# Antibody Fv design against a Bacteroidales DNA alkylation repair enzyme

Target, a DNA alkylation repair enzyme from a Bacteroidales bacterium (residues unprefixed): MTNWAVCDTFCNHTMGAFLKSYPDYISRLYDWCSSPNKWIRRASAVSLIVPAREGLFLEESFKIAGLLLEDKEDLVQKGYGWLLKVSSHSHQEEVFNFVMERRGKMPRTALRYAIEKMPRELRSKAMEKIQ

Starting Fv (residues prefixed H: or L:, numbered sequentially along each chain): VH: DVQLQESGPGLVKPSQSLSLTCTVTGYSKSSSKSGNWIRQFPGNKLEWMGYIESNGLTRYNPSLKSRISITRDTSKNQFFLQLNSVTTEDTATYYCAISYFYNSYWGQGTLVTVSA VL: DIVLTQSPTIMSVSPGEKVTLTCSASSSIKNHFIYWYQQKPGSSPKVWIYSADKLASGVPARFSGSGSGTSYSLTISSMEAEDAASYFCLQTQTLTRTFGGGTKLELK

In silico complex, binder last:
């Protein structure tokens, strides 16, 4: 899988629905987080976006984001950042705390994605410079 | 402060059902978290029994799947355990818990004894 | 299911001694999903170490965690009386979460 649009479409519509019906398979995504293929690493996060939009699988979404936290690929950073943003719709406080505890190591791209929809006060706190 | 409290009968007869309530106070968004049940047997062994997500989706330990039911009432910040067809081997201290980041808030536990 | 084995079941240790508690897994677990809990008599378990090697808030620096794959350890560099408790490992990699059988750490 070499195209982000094809990966995102497949993961969002097909994999998300599958994982809602068969949540035991979510643990397979943890192995995808260490794949040498950057598209597979991105897919590990994007596969949870549909359930996350419904407020589901927050713990598993945090596990994925934690495993991908320091990934150097821009498209992977955007992938798990997007997952965190969607999760924040139902779980704003939890996602904010996740970010605040990890922002020293979290790439700025992923950080900006994760907090995009938060109130200005929270976004300002998360973007504050660390010594 | 977040507090969890287990409540229900402390004594249950064999072949009947064990029913417990977990009440969460001090956290207005507790209904957005998974509610867990864990039990601790005499001799200290811990067993995760199952959980219920905010939307009602449940997951159970396969060893209990035919006997366990977890439900919730989000309007009262409560979730419930029912364990059917109990035997003396179900005697344990029952804990409820909710997850928060790497941490979990646990209740104090309630001893349930299964005895004739 | 992943089985976690802790031995010994009971360990007696003098003040000041180094303590190492072990947790063996039936299959490989990523470090991110290993926890250690401390439980004192009459209280519920509390998270002590998360992600295999990270101390929970308020845990003294004499505690550390280590390991990977199927072998994990909790170490106390110098035993203190307040460390006497039961310690459990937990894995959350699978949906069926599993605890180790625990080690009761006693002060001699």
């Amino acid at each position: 899988m070499t195209n982000w649009a094809v990966c995102d479409t497949f993961c969002n519509h097909t994999m998300g629905a599958f994982l809602k019906s068969y949540p035991d398979y979510i643990s397979r995504l943890y192995d995808w987080c260490s794949s040498p293929n950057k598209w597979i690493r991105r897919a590990s996060a994007v596969s949870l976006i549909v359930p996350a939009r419904e407020g589901l699988f927050l713990e598993e979404s945090f596990k994925i984001a934690g495993l991908l936290l320091e990934d150097k690929e821009d498209l992977v950073q955007k992938g798990y950042g997007w997952l965190l943003k969607v999760s924040s719709h139902s779980h704003q406080e939890e996602v904010f705390n996740f970010v605040m505890e990890r922002r020293g190591k979290m790439p700025r791209t992923a950080l900006r994605y994760a907090i995009e929809k938060m109130p200005r006060e929270l976004r300002s706190k998360a973007m504050e410079k660390i010594q | 402060d977040v507090q969890l409290q287990e409540s229900g009968p402390g004594l249950v007869k064999p072949s009947q059902s064990l029913s417990l309530t977990c009440t969460v106070t001090g956290y207005s968004k507790s209904s957005s978290k998974s509610g867990n049940w864990i039990r601790q047997f005499p001799g200290n062994k811990l067993e995760w029994m199952g959980y219920i997500e905010s939307n009602g989706l449940t997951r159970y330990n396969p060893s209990l799947k035919s006997r366990i039911s977890i439900t919730r009432d989000t309007s009262k910040n409560q979730f419930f355990l029912q364990l059917n067809s109990v035997t003396t081997e179900d005697t344990a201290t029952y804990y409820c818990a909710i997850s928060y980041f790497y941490n979990s808030y646990w209740g104090q536990g309630t001893l349930v004894t299964v005895s004739a | 299911d992943i089985v976690l084995t802790q031995s010994p079941t009971i360990m007696s240790v003098s003040p000041g001694e180094k303590v190492t508690l072990t947790c063996s897994a039936s299959s490989s677990i990523k470090n991110h999903f290993i926890y250690w809990y401390q439980q004192k008599p009459g209280s519920s378990p509390k998270v002590w170490i998360y992600s295999a090697d990270k101390l929970a808030s308020g845990v003294p620096a004499r505690f550390s965690g280590s390991g990977s794959g199927t072998s994990y350890s909790l170490t106390i560099s110098s035993m203190e009386a307040e460390d006497a408790a039961s310690y459990f490992c937990l894995q959350t990699q699978t949906l069926t979460r599993t605890f180790g059988g625990g080690t009761k750490l006693e002060l001699k």

All structures and binding outcomes were predicted from modeled complexes, and none was measured.

## Heavy- and light-chain loops

Candidate 1, H:R59F/H:Y100M, was expected to weaken binding. In the starting design, H:R59 lay against P23 and H:Y100 hydrogen-bonded to N97. Methionine lacks the tyrosine hydroxyl, but the variant could not be placed reliably, and neither substitution could be blamed alone.

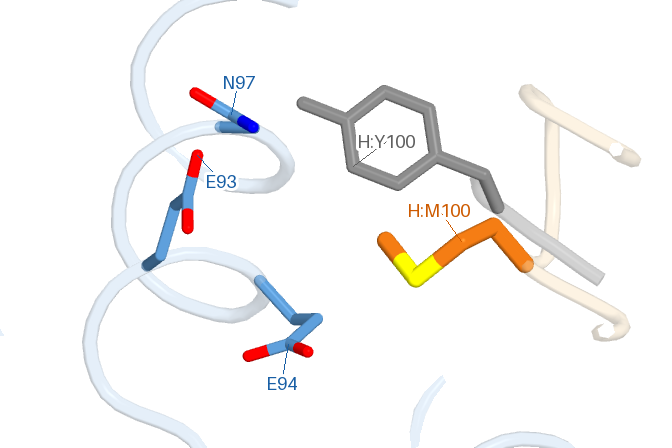
H:Y100M near target E93, E94 and N97, with the old side chain gray, the new one orange and target residues blue. Each close-up shows one of several predicted models, with close polar atoms joined by dashes; a bond that most other predictions lack is treated as absent in the text.

In candidate 2, H:E53Q/L:L95I, predicted binding was about as strong as in the running best. Glutamine kept the hydrogen bond to the F57 backbone and removed a negative charge near E60, but lost the packing against F57. L:L95 had rested on P23 and D24, whereas isoleucine only grazed them and E60. Reduced repulsion may have offset looser packing, and the pair was not kept.

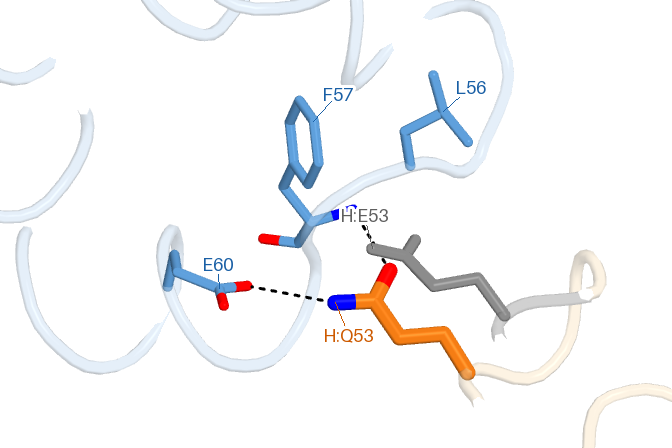
H:E53Q with target L56, F57 and E60.

Candidate 3, L:K30R, probably impaired binding, according to the model. The lysine had lain against Y30 and L67 and formed a salt bridge with D31. Arginine preserves the charge, so its broader tip may have fitted poorly, though no dependable pose showed this.

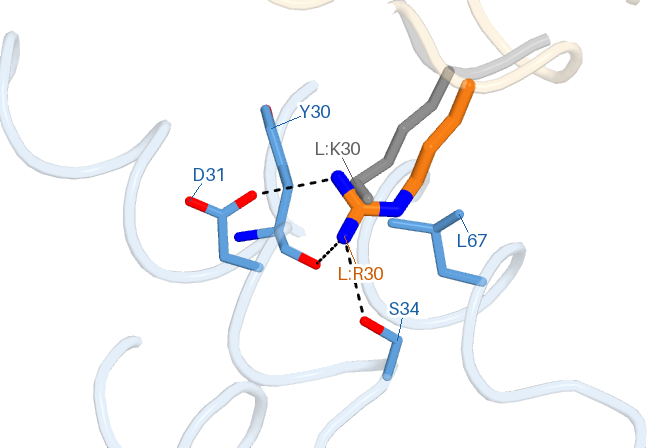
L:K30R with target Y30, D31, S34 and L67.

The computed effect of candidate 4, H:Y27H/H:R59N, was reduced target engagement. The shorter side chains might not have maintained the H:Y27 hydrogen bond to E93 or the H:R59 contact with P23, but their placement was uncertain. The starting design remained the running best.

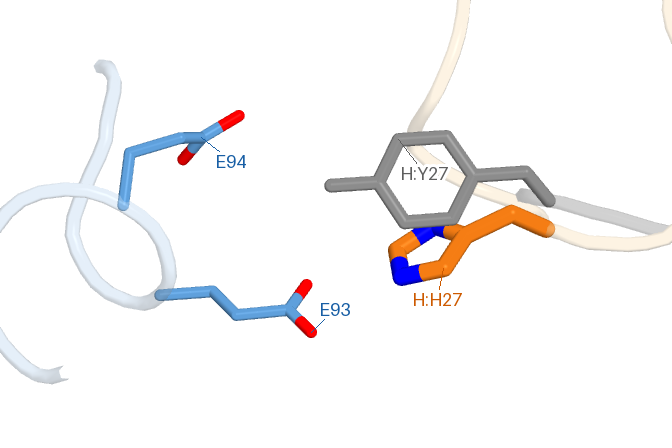
H:Y27H, laid onto the earlier design's pose, with target E93 and E94.

## CDR-H2 and CDR-H3

Candidate 5, H:N55I/H:Y102V, was expected to weaken binding greatly. H:N55 had sat against the target loop residue L56, while H:Y102 only brushed E101. Both became branched hydrophobic residues, and without a reliable pose the contacts could not explain so large a loss.

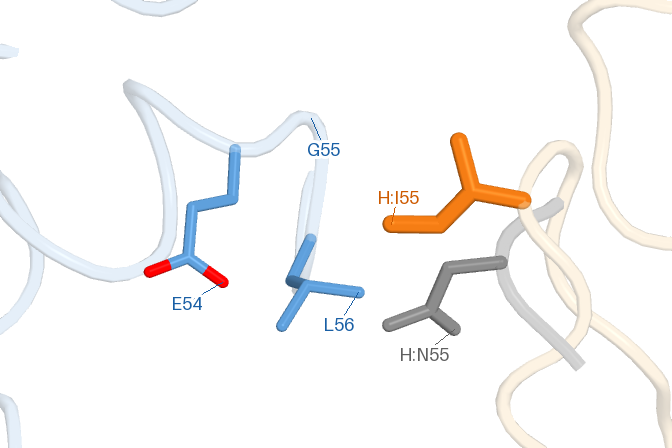
H:N55I with target E54, G55 and L56.

In candidate 6, H:Y102E, modeled binding was stronger than in the running best. Where tyrosine had hardly reached E101, glutamate formed a salt bridge with R102. That attraction apparently outweighed the like charge of nearby E101. H:Y102E was carried forward.

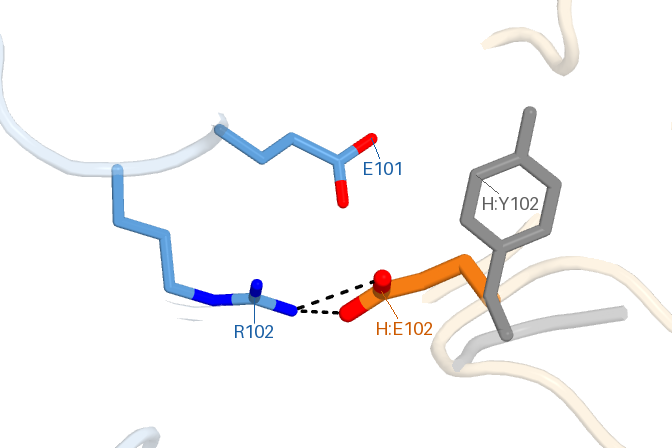
H:Y102E with target E101 and R102.

Candidate 7, H:E53R, was predicted to impair binding severely. A positive charge might have suited nearby E60, but the glutamate had also packed against F57 and hydrogen-bonded to its backbone. The variant gave no trustworthy pose. Since glutamine had been tolerated, the likelier problem was arginine's bulk or its inability to accept that hydrogen bond.

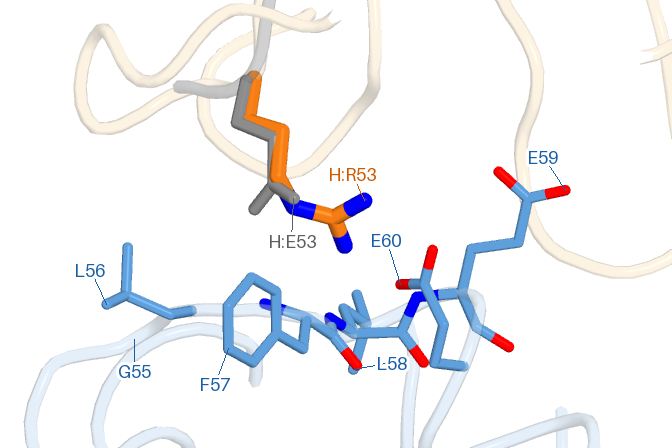
H:E53R, laid onto the earlier design's pose, with target G55 through E60.

## CDR-L3 and the heavy-chain loops

With candidate 8, H:L57A/L:L95F, computed engagement was comparable to the running best. Alanine gave up the leucine's contact with F57 and only skimmed L56. Phenylalanine reached P23 as well as D24, which L:L95 already touched, and H:E53 no longer sat close to E60. Gains and losses may have cancelled, and neither substitution was kept.

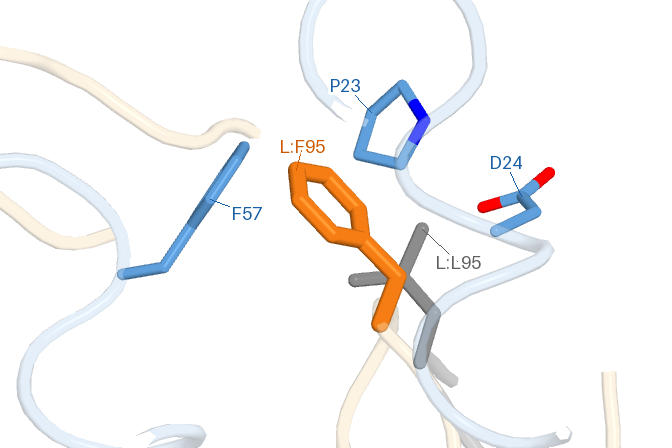
L:L95F with target P23, D24 and F57.

Candidate 9, H:N103Y/L:T92D, was expected to improve binding. Neither residue at H:103 made a steady target contact. L:D92 retained the threonine's backbone hydrogen bond to K63 but brought a like charge near E59, and H:Y100 lost its bond to N97. These contacts did not explain the gain. Both substitutions entered the running best.

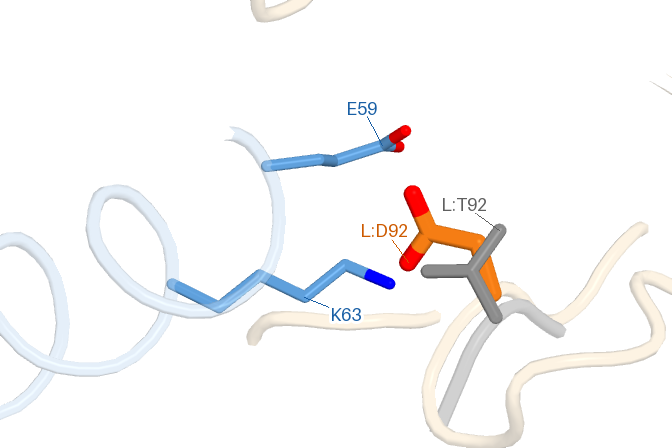
L:T92D with target E59 and K63.

In candidate 10, H:S30K/H:E53K, predicted binding was weaker than in the running best. H:S30, in CDR-H1, had hydrogen-bonded to E93, while its replacement found no lasting partner. H:K53 exchanged repulsion near E60 for a salt bridge with E59, which was evidently not enough. Either lysine could have caused the loss, and both were dropped.

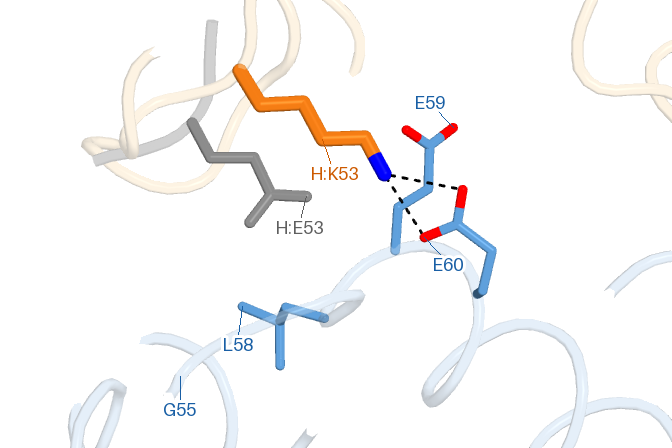
H:E53K with target G55, L58, E59 and E60.

## The target's K63 helix and its surroundings

Candidate 11, H:R59I/L:H32L, probably improved binding, going by the prediction. H:R59 had by then been contacting F57 and forming a salt bridge with E60, and isoleucine settled against P23 instead. In CDR-L1, leucine kept the histidine's contacts with G66 and L67 and added K63, which H:F101 also reached. Better nonpolar packing, perhaps along the hydrocarbon stem of K63, may have repaid the lost salt bridge. The pair was carried forward.

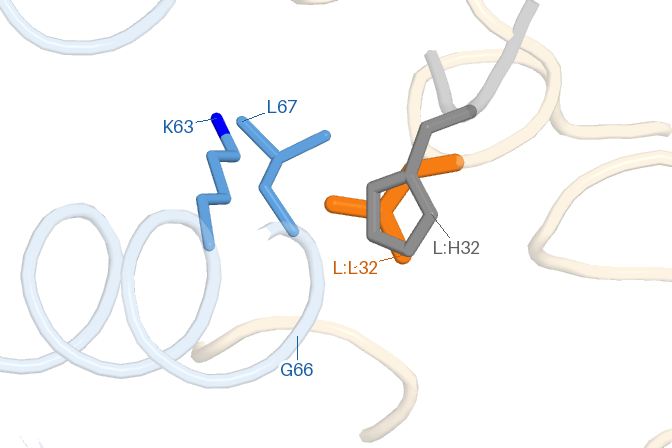
L:H32L with target K63, G66 and L67.

The modeled effect of candidate 12, H:K33L/L:R97N, was sharply reduced engagement. H:K33 had lain against H91 and E94, with a hydrogen bond to the former and a salt bridge to the latter. L:R97 had formed salt bridges with E59 and E60, though close to the like charge of K63. Removing both positive charges from this acidic surface was a plausible cause, but the pose was uncertain and their shares could not be separated.

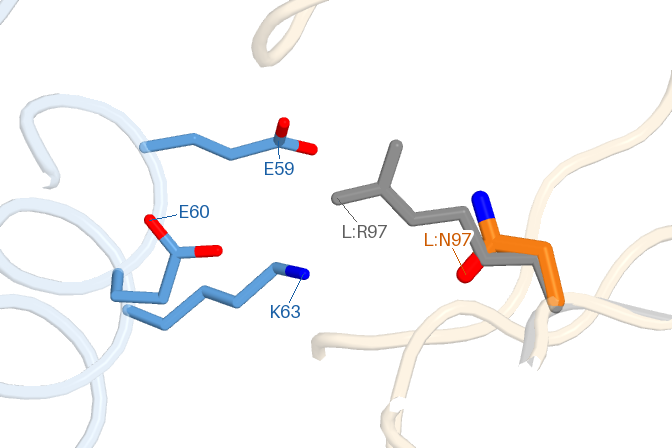
L:R97N, laid onto the earlier design's pose, with target E59, E60 and K63.

Candidate 13, H:F101L, was expected to improve binding. This CDR-H3 leucine kept the phenylalanine's packing with F62, K63 and F98, lost R102, and gained a hydrogen bond from its backbone to E59. Elsewhere, L:K30 regained its salt bridge with D31, L:Y35 hydrogen-bonded to K63, and L:R97 no longer lay near K63. The smaller hydrophobic side chain may have let the loop seat better. It joined the running best.

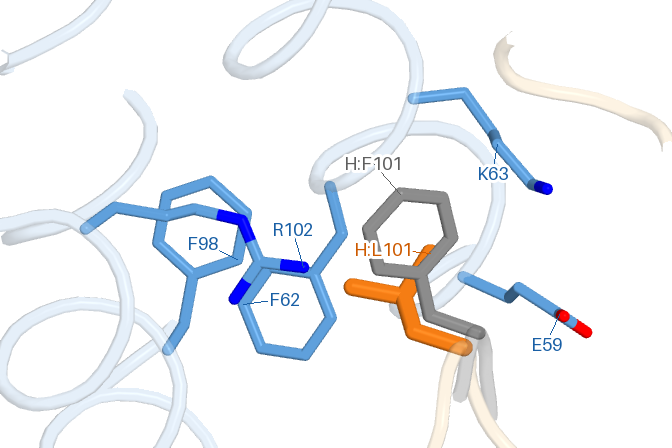
H:F101L with target E59, F62, K63, F98 and R102.

## Around target F57 and E60

In candidate 14, H:L57I/L:R97G, computed binding was stronger than in the running best. Isoleucine kept the contact with F57 and added K20 and P23, while glycine gave up the salt bridge with E59 and made no steady contact. L:Y50 came to rest on E101, and L:D92 gained packing and a backbone hydrogen bond with K63. The H:E53 contact with L56, the L:K30 salt bridge and the L:Y35 hydrogen bond were lost.

Broader packing may have outweighed these losses, and both substitutions were kept. That L:R97 could be spared here suggested, without proving it, that H:K33L had been the costlier part of candidate 12.

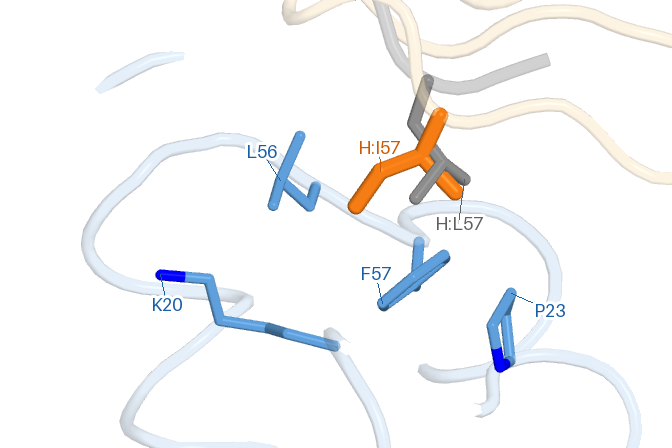
H:L57I with target K20, P23, L56 and F57.

Candidate 15, H:Y51K, probably made little difference to predicted binding. In CDR-H2, the tyrosine's hydrogen bond to E60 became a salt bridge, and L:Y35 again bonded to K63. However, H:K33 lost its hydrogen bond to H91, L:Y50 its packing with E101, and L:D92 its backbone bond to K63. The exchange appeared roughly even, and the tyrosine stayed.

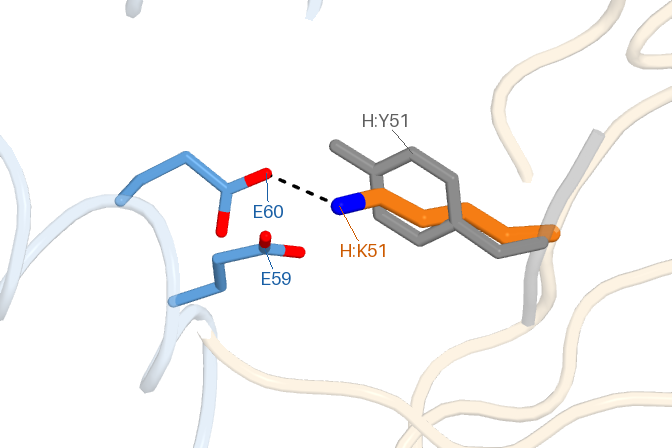
H:Y51K with target E59 and E60.

## The whole interface

Candidate 14 was the overall best and was predicted to bind far better than the start. It carried H:L57I/H:R59I/H:F101L/H:Y102E/H:N103Y and L:H32L/L:T92D/L:R97G, and its interface was modeled with confidence.

Final Fv: VH: DVQLQESGPGLVKPSQSLSLTCTVTGYSKSSSKSGNWIRQFPGNKLEWMGYIESNGITIYNPSLKSRISITRDTSKNQFFLQLNSVTTEDTATYYCAISYLEYSYWGQGTLVTVSA VL: DIVLTQSPTIMSVSPGEKVTLTCSASSSIKNLFIYWYQQKPGSSPKVWIYSADKLASGVPARFSGSGSGTSYSLTISSMEAEDAASYFCLQDQTLTGTFGGGTKLELK

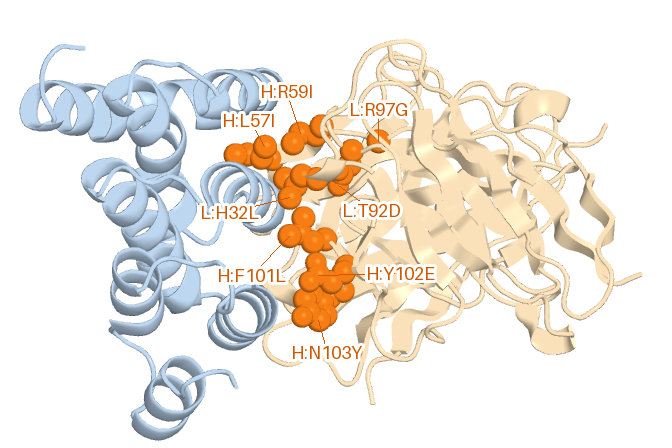
The final complex, with the target pale blue, the binder pale orange and side chains that differ from the start as orange spheres.

The predictions favored medium-sized aliphatic side chains on the target's nonpolar patches. H:L101 lay against F62, K63 and F98, and L:L32 joined the aromatic L:F33 around K63 and L67. H:I57 and H:I59 covered P23, with H:I57 also reaching K20 and F57. Among these substitutions, only H:F101L was tested alone.

Around those patches, the predictions favored charges matched to local partners. The clearest case was an acid at H:102 facing R102. The final model also paired H:K33 with E94 and L:D92 with K63, while H:Y27, H:Y51, H:Y103 and L:Y50 supplied hydrogen bonds. At H:53, glutamate or glutamine suited the F57 backbone.

The predictions argued against arginine at H:53 or L:30 and, less certainly because they came in pairs, against lysine at H:53 and the replacement of H:Y27, H:K33, H:N55 or H:Y100. Although the target surface was rich in acids, no candidate that added positive charge improved predicted binding, so local fit appeared to matter more than overall charge.